Biochemist: The target is a DUF3168 domain-containing protein, with this sequence: MWVTAEPLLYYKVINNLVQNPITDRLVGGRVFDCVQKDVAYPYIVVGESNVTESERSPGMRETIGITFHVYSQYENGAEARELLKYLNYACRQHLEFRDYEIDWIKKDNSQVFTDIDQFTKHGVLRLLYRVRHKTLQEGV

The starting minibinder is: RRRRRQLSRRAERLLEEAADEMMAAGSGQEVFRIALRYARRLQEEDPGMSRGEAYADLMDALEDR

Predicted structure:
């Protein structure tokens, strides 16, 4: 039985975001687990993730998807697009693990749209992480 | 490699509690939710600590398990 890398990957991505001073400059450290009320714009939400165990290949592999959201009230979509571009870069950096290795990372999709309130710009980015397990659950 | 700062006894207990909860979590979203809650408590214990420093301490505690 193996343990998915998803929990550790998820938190490491968030930690790397928060440690990056550009995140502080862009959103004032406003990185959350859900949509917020009564907080300043812009802000980032790290949303749902999923794990797909697939392809019976040597050294157990899984694909982990993480969805990121940005919320902006700039007059147009430029700020949200800038934030998505930043996330697409920053969420790929510094991903070293004791028990796992990242084979590849790719953007699955991204888009910006205006929310129902007609003022909030909502950006969505989904990244896919292909993770290989270095060992099959040693120390059982 | 981040150098660990000197922490109060209460802050160290908070990090241990957080690591235990995060190890028991079933998903990354649950881990992050736990980390958010403990980061706020750590900052209350040490007002000079940034949110980023709290997350780094929590990450180190989790990885040390």
């Amino acid at each position: 039985m193996w343990v998915t890398a998803e929990p550790l990957l998820y938190y490491k991505v968030i930690n790397n975001l928060v440690q990056n001073p550009i995140t502080d400059r862009l959103v004032g450290g406003r990185v959350f687990d859900c949509v917020q009320k009564d907080v300043a714009y812009p802000y980032i939400v790290v949303g749902e993730s999923n794990v797909t165990e697939s392809e019976r290949s040597p050294g157990m592999r899984e694909t982990i998807g993480i969805t990121f959201h940005v919320y902006s009230q700039y007059e147009n979509g430029a700020e949200a697009r800038e934030l998505l571009k930043y996330l697409n870069y920053a969420c790929r950096q510094h991903l070293e693990f004791r028990d796992y290795e990242i084979d590849w990372i790719k953007k699955d999709n991204s888009q910006v749209f205006t929310d129902i309130d007609q003022f909030t710009k909502h950006g969505v980015l989904r990244l896919l992480y292909r993770v290989r397990h270095k060992t099959l659950q040693e120390g059982v | 490699r981040r150098r660990r700062r000197q922490l109060s006894r209460r802050a160290e207990r908070l990090l241990e509690e957080a690591a235990d909860e995060m190890m028991a979590a079933g998903s990354g979203q649950e881990v992050f939710r736990i980390a958010l809650r403990y980061a706020r408590r750590l900052q209350e214990e040490d007002p000079g600590m940034s949110r980023g420093e709290a997350y780094a301490d929590l990450m180190d505690a989790l990885e040390d398990r």

All structures and binding effects here are computed, not measured.

Round one is F32->L. The binder's F32 rests against target Y10, I14, V31, F32, D33 and V46. What happens to binding?

Structural biologist: It likely goes down. Leucine keeps target Y10, I14 and D33 but loses the rest, suggesting that this largely hydrophobic patch needs the ring's reach. The starting design remains the baseline.

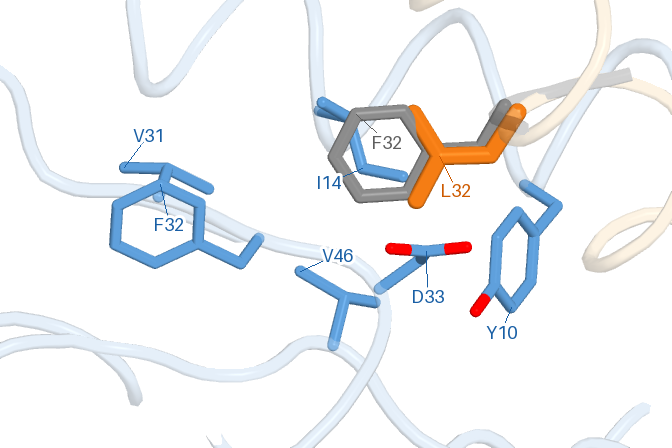
Binder F32->L, old side chain gray and new orange, with target Y10, I14, V31, F32, D33 and V46 in blue. Dashes in these pictures mark polar contacts in a single prediction; the description keeps to bonds found in a majority of the models.

Biochemist: Binder Y55 touches target Y11 and V18, with a backbone hydrogen bond to Y11. What's the verdict on Y55->F?

Structural biologist: Favourable: predicted binding improves, and F55 joins the baseline. It keeps those contacts and adds target I14, while binder R51 gains a hydrogen bond to the backbone of target G29. Without its hydroxyl, the ring probably suits these nonpolar neighbours better.

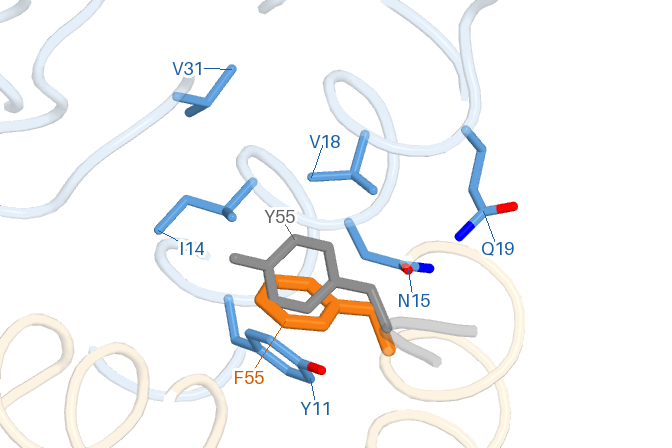
Binder Y55->F beside target Y11, I14 and V18.

Biochemist: Binder G52 makes a backbone hydrogen bond to target Q19. Give me a call on G52->A: keep, cut, or indifferent?

Structural biologist: Keep; modelled binding improves, so A52 is carried forward. That bond persists, binder E63 gains a backbone hydrogen bond to target R98, and binder R51 loses its new bond. Alanine adds no contact itself, but may steady the third helix better than flexible glycine.

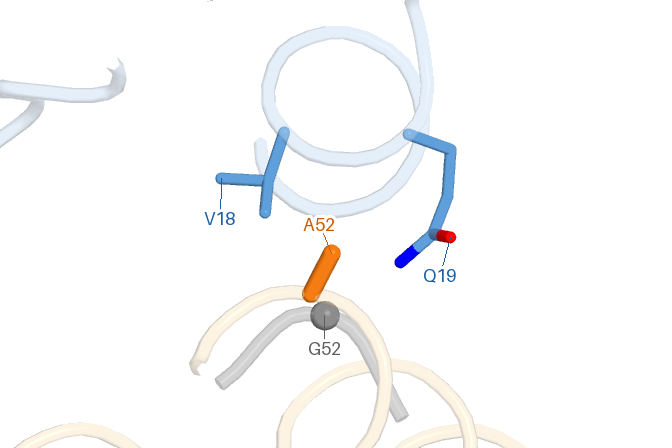
Binder G52->A near target V18 and Q19.

Biochemist: Binder S27, in a loop, grazes target E6 and P7. Is S27->T expected to keep, gain or lose binding?

Structural biologist: Likely to keep it. Threonine brushes the same residues, so its extra methyl seems to add little. The baseline retains serine.

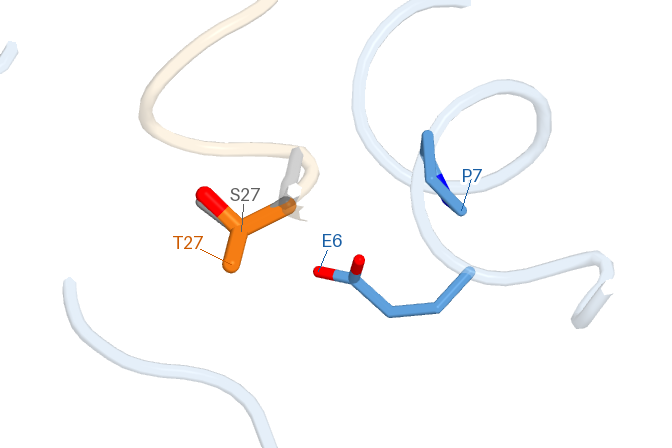
Binder S27->T beside target E6 and P7.

Biochemist: R13, in the binder's first helix, has no lasting target contact. What happens with R13->E?

Structural biologist: Binding likely stays put, and the baseline stands. Glutamate also stays off the target, which probably explains why reversing the charge is tolerated. Binder A56 gains a backbone hydrogen bond to target N15, without evident benefit.

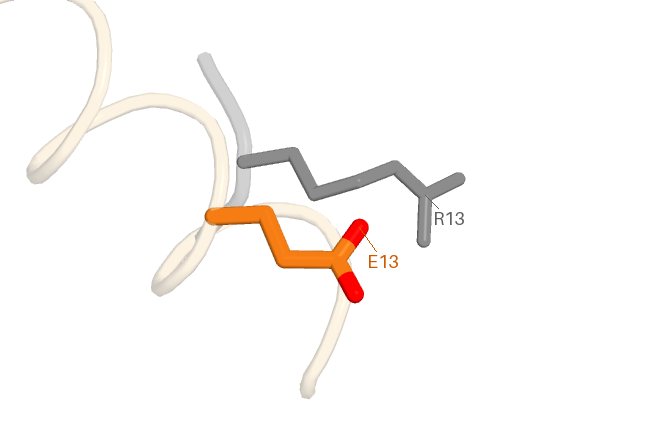
Binder R13->E, with no target residue close enough to draw.

Biochemist: Binder M23 grazes target W2, Q29 lies against target Y10 and G47 and bonds to G47's backbone, A52 bonds to target Q19, and D57 has no steady partner. What's the verdict on M23->Q, Q29->R, A52->D and D57->R together?

Structural biologist: Unfavourable, with weaker predicted binding, so none is kept. Binder R29 forms a salt bridge with target E48 and moves its hydrogen bond to target D33's backbone, while Q23 and R57 lack partners. Binder D52 touches target V18 but sits near target D24, and binder F55 loses target I14. Repulsion between the aspartates is plausible, though this round doesn't isolate it.

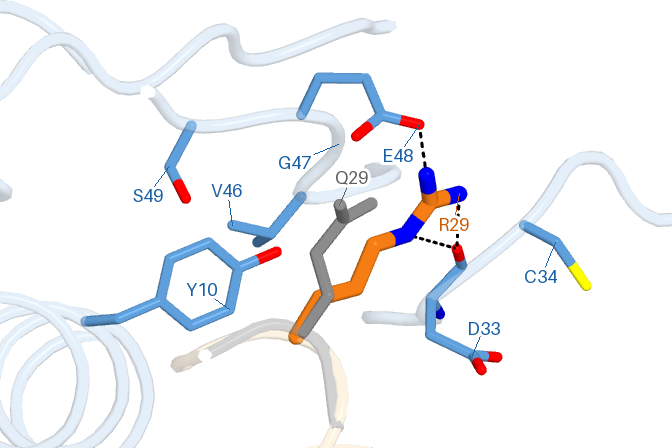
Binder Q29->R among target Y10, D33, G47 and E48.

Biochemist: Binder S27 skims target E6 and P7, and G28 has a backbone hydrogen bond to that E6. Binder F55 meets target Y11, I14 and V18, and binder L58 also meets Y11. Your call on S27->R, G28->N, F55->H and L58->I?

Structural biologist: Cut; computed binding is far worse. Binder R27 has no steady contact, N28 bonds to target E6 and S49 and presses on Y10, and binder Q29 and F32 both lose that tyrosine. Binder H55 bonds to target Y11 and touches N15 but gives up I14 and V18, while binder I58 keeps Y11. Crowding at 28 and polarity at 55 could both contribute.

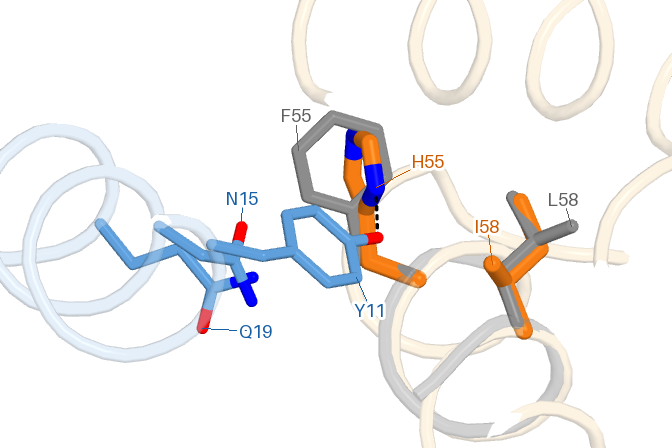
Binder F55->H and L58->I with target Y11, N15 and Q19, the old binder laid onto the new pose.

Biochemist: Binder R13 and D57 lack steady contacts, S27 grazes target E6 and P7, and binder L36 leans on target D33. Should R13->E, S27->T, L36->Q and D57->N keep, gain or lose binding?

Structural biologist: They likely gain it, and all four enter the baseline. Binder E13 and N57 remain unengaged, T27 grazes as serine does, Q36 only brushes target D33, and binder Q29 stops leaning on target G47. These contacts don't explain the gain. The first two mutations are neutral alone, which points to the other two or to the combination.

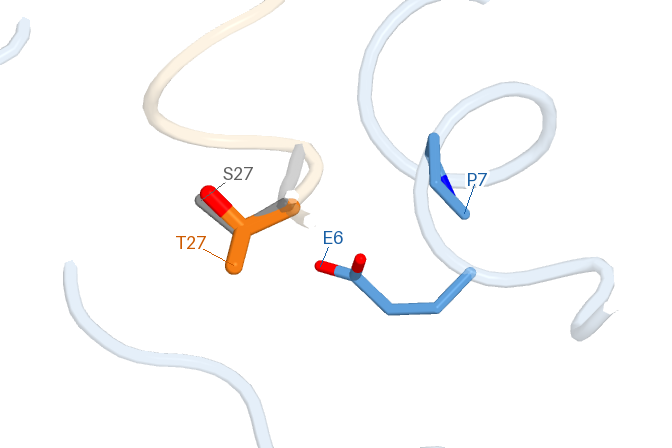
Binder S27->T near target E6 and P7.

Biochemist: Binder A52 still has its backbone bond to target Q19. What happens with A52->G?

Structural biologist: Binding likely goes down, so alanine stays. Glycine makes the same bond, which again suggests that alanine helps by supporting the helix.

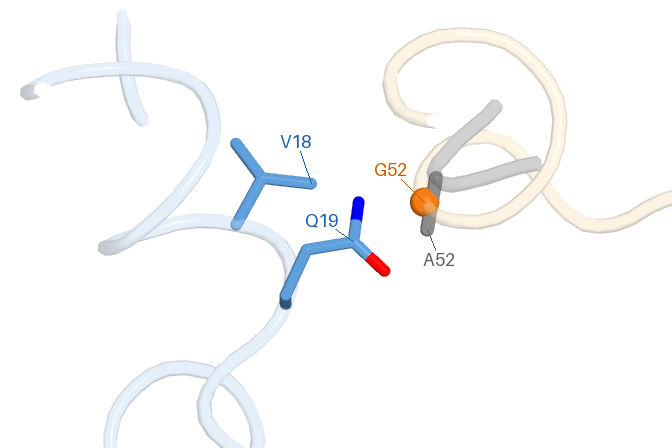
Binder A52->G beside target V18 and Q19.

Biochemist: Binder A25 skims target P7. Binder G28, A52 and E63 have backbone bonds to target E6, Q19 and R98 respectively, and E63 also forms a salt bridge with target K12. What's the verdict on A25->K, G28->P, A52->T and E63->W?

Structural biologist: Very unfavourable, with far weaker predicted binding; the baseline holds. No reliable bound arrangement emerges, so new contacts can't be read. Proline lacks a backbone amide hydrogen and tryptophan can't form the salt bridge, but the blame can't be apportioned here.

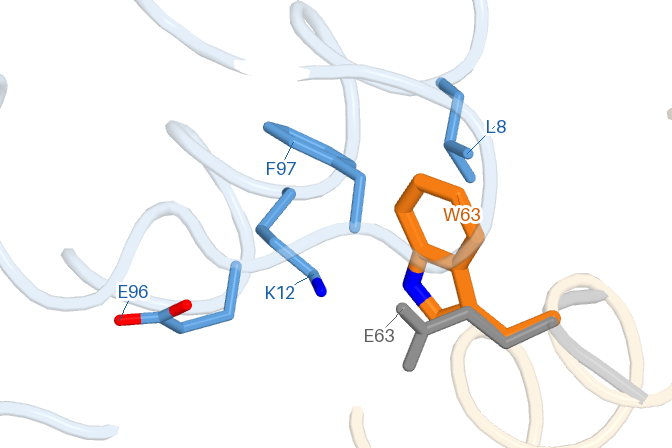
Binder E63->W with target L8, K12, E96 and F97, the variant laid onto the earlier pose.

Biochemist: Binder R1 has no steady contact, L58 touches target Y11, and M59 spans target L8, Y11, K12 and N15. Binder E63 engages target K12 and R98. Keep, cut, or indifferent on R1->Y, L58->I, M59->R and E63->D?

Structural biologist: Cut; expected binding worsens sharply. Binder Y1 stays free, I58 scarcely reaches target Y11, and binder R59 keeps target Y11 and N15 but loses L8 and K12. The shorter D63 only grazes that lysine. Binder F55 and L62 also lose target I14 and L8, respectively. Despite some new contacts elsewhere, looser third-helix packing and the missing salt bridge probably cost too much.

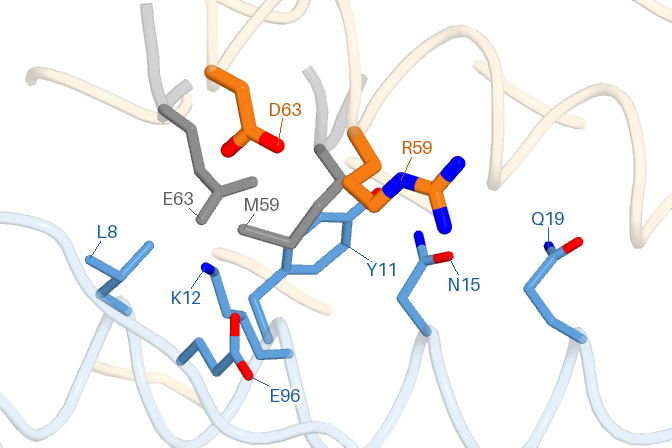
Binder M59->R and E63->D near target L8, Y11, K12 and N15.

Biochemist: Binder A25 grazes target P7, Q29 rests on target Y10, and binder A52 and R65 have backbone bonds to target Q19 and R98. Is a variant with A25->S, Q29->R, A52->V and R65->P expected to keep, gain or lose binding?

Structural biologist: Likely to lose a great deal, so it's dropped. Binder S25 bonds to target W2, R29 pairs with target E48, V52 keeps its bond and leans on target Q19, and P65 disengages. Meanwhile binder F55, L58 and M59 lose target I14, Y11 and L8, respectively. The new polar contacts apparently can't repay that hydrophobic loss, though no single mutation can be blamed.

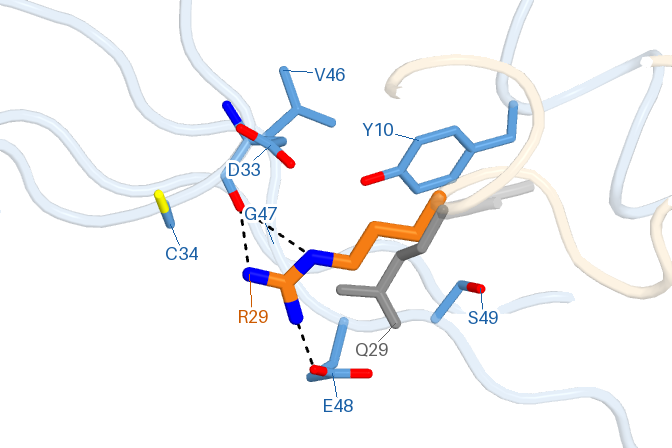
Binder Q29->R with target Y10, D33, G47 and E48.

Biochemist: G28, at the start of the binder's second helix, has that backbone bond to target E6. What happens with G28->P alone?

Structural biologist: Binding likely goes far down, and glycine stays. The binder can't be placed with confidence. Proline may disrupt the bond, or there may simply be no room for a side chain.

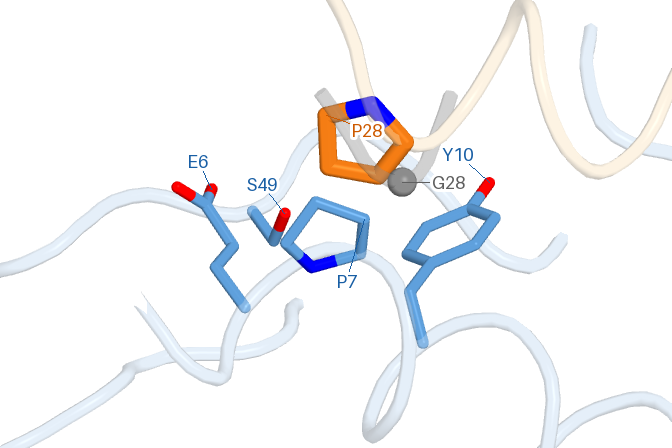
Binder G28->P near target E6, P7, Y10 and S49.

Biochemist: And the verdict on G28->I, replacing the same glycine next to target E6?

Structural biologist: Strongly unfavourable, with much weaker modelled binding, so the baseline is unchanged. Again there is no trustworthy placement. Isoleucine retains the amide hydrogen, making lack of space the likelier shared explanation, and one that also fits the asparagine round.

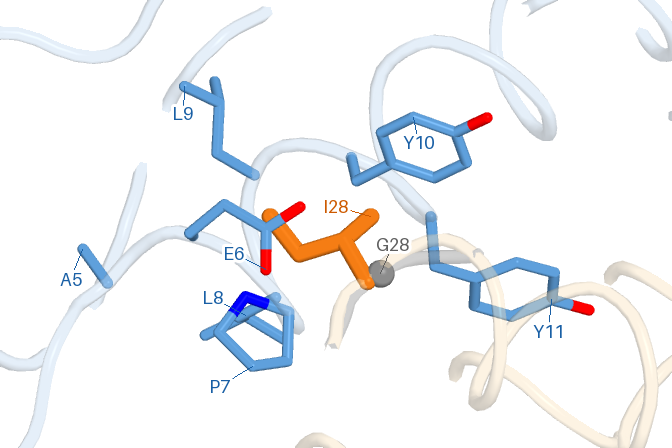
Binder G28->I with target E6, P7, Y10 and Y11, the variant laid onto the earlier pose.

Biochemist: Binder T27 lightly touches target E6 and P7. What's your call on T27->S?

Structural biologist: Indifferent; predicted binding is flat. Serine makes the same glancing contacts, so the methyl again looks dispensable. The baseline keeps threonine.

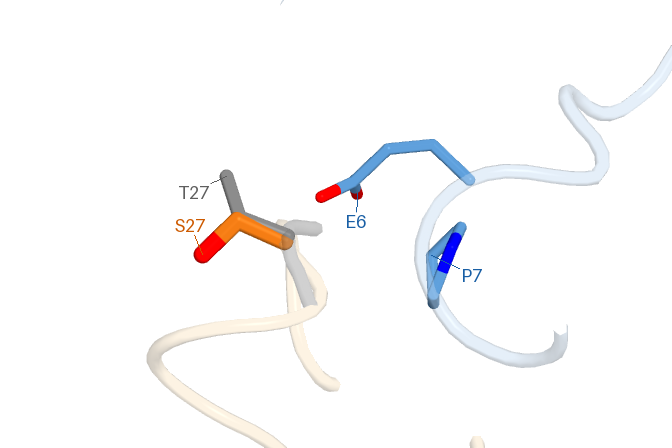
Binder T27->S beside target E6 and P7.

Biochemist: Binder Q29 touches target Y10, and binder F32 meets target Y10, I14, F32 and D33. Binder Q36 skims that D33, and E63 engages target K12 and R98. Should Q29->M, F32->M, Q36->K and E63->Y keep, gain or lose binding?

Structural biologist: They likely lose it heavily, and none is kept. The complex is too uncertain to assign contacts. Removing both the aromatic ring at 32 and the salt bridge at 63 is a plausible cause, but the mutations aren't separated.

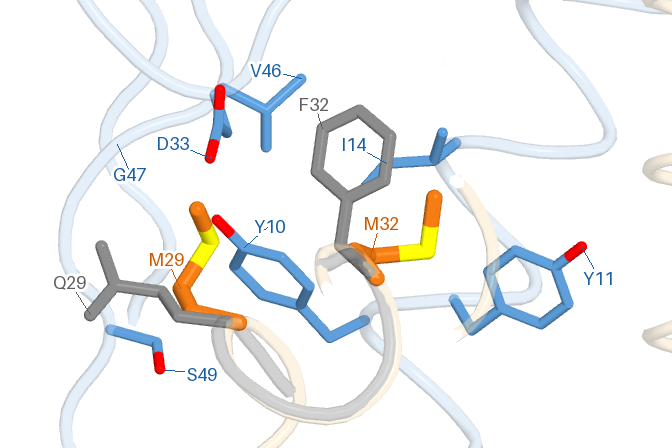
Binder F32->M and Q29->M with target Y10, I14, D33 and G47, the variant laid onto the earlier pose.

Biochemist: Which design comes out best?

Structural biologist: The baseline from round eight: RRRRRQLSRRAEELLEEAADEMMAAGTGQEVFRIAQRYARRLQEEDPGMSRAEAFANLMDALEDR

It carries R13->E, S27->T, L36->Q, G52->A, Y55->F and D57->N. Its predicted binding is far better than the starting design's, and its interface is modelled with confidence.

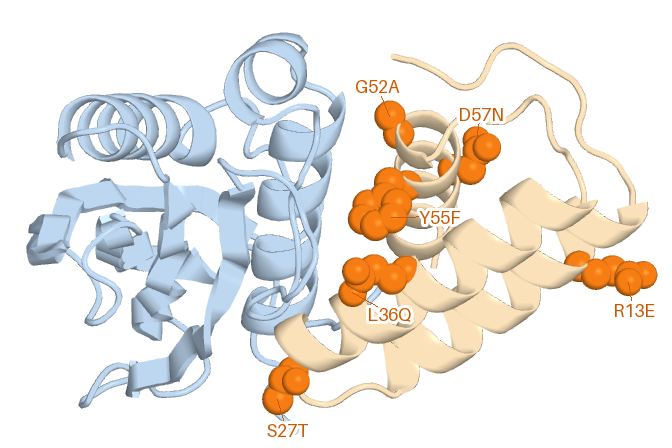
The whole final complex, target pale blue and binder pale orange, with side chains that differ from the start as orange spheres.

Biochemist: So what does this target want from a binder?

Structural biologist: The predictions favour hydrophobic cover for the target helix bearing P7, L8, Y10, Y11, I14 and V18. The binder supplies it with phenylalanines at 32 and 55, preferred over leucine and tyrosine respectively, supported by V31, A35, L58, M59 and L62. They also favour glycine at 28, tight against target E6, and helix-friendly alanine at 52, beside target Q19. Glutamate at 63 pairs with target K12 and looks worth keeping, though it is never changed alone. Position 13 tolerates a charge reversal, and 27 accepts serine or threonine.

They argue against proline or bulk at 28 and glycine at 52. Less certainly, because the evidence comes from combined mutations, they disfavour acidic or branched residues at 52, polar ones at 55 and 59, and new polar contacts gained at the expense of the central hydrophobic packing.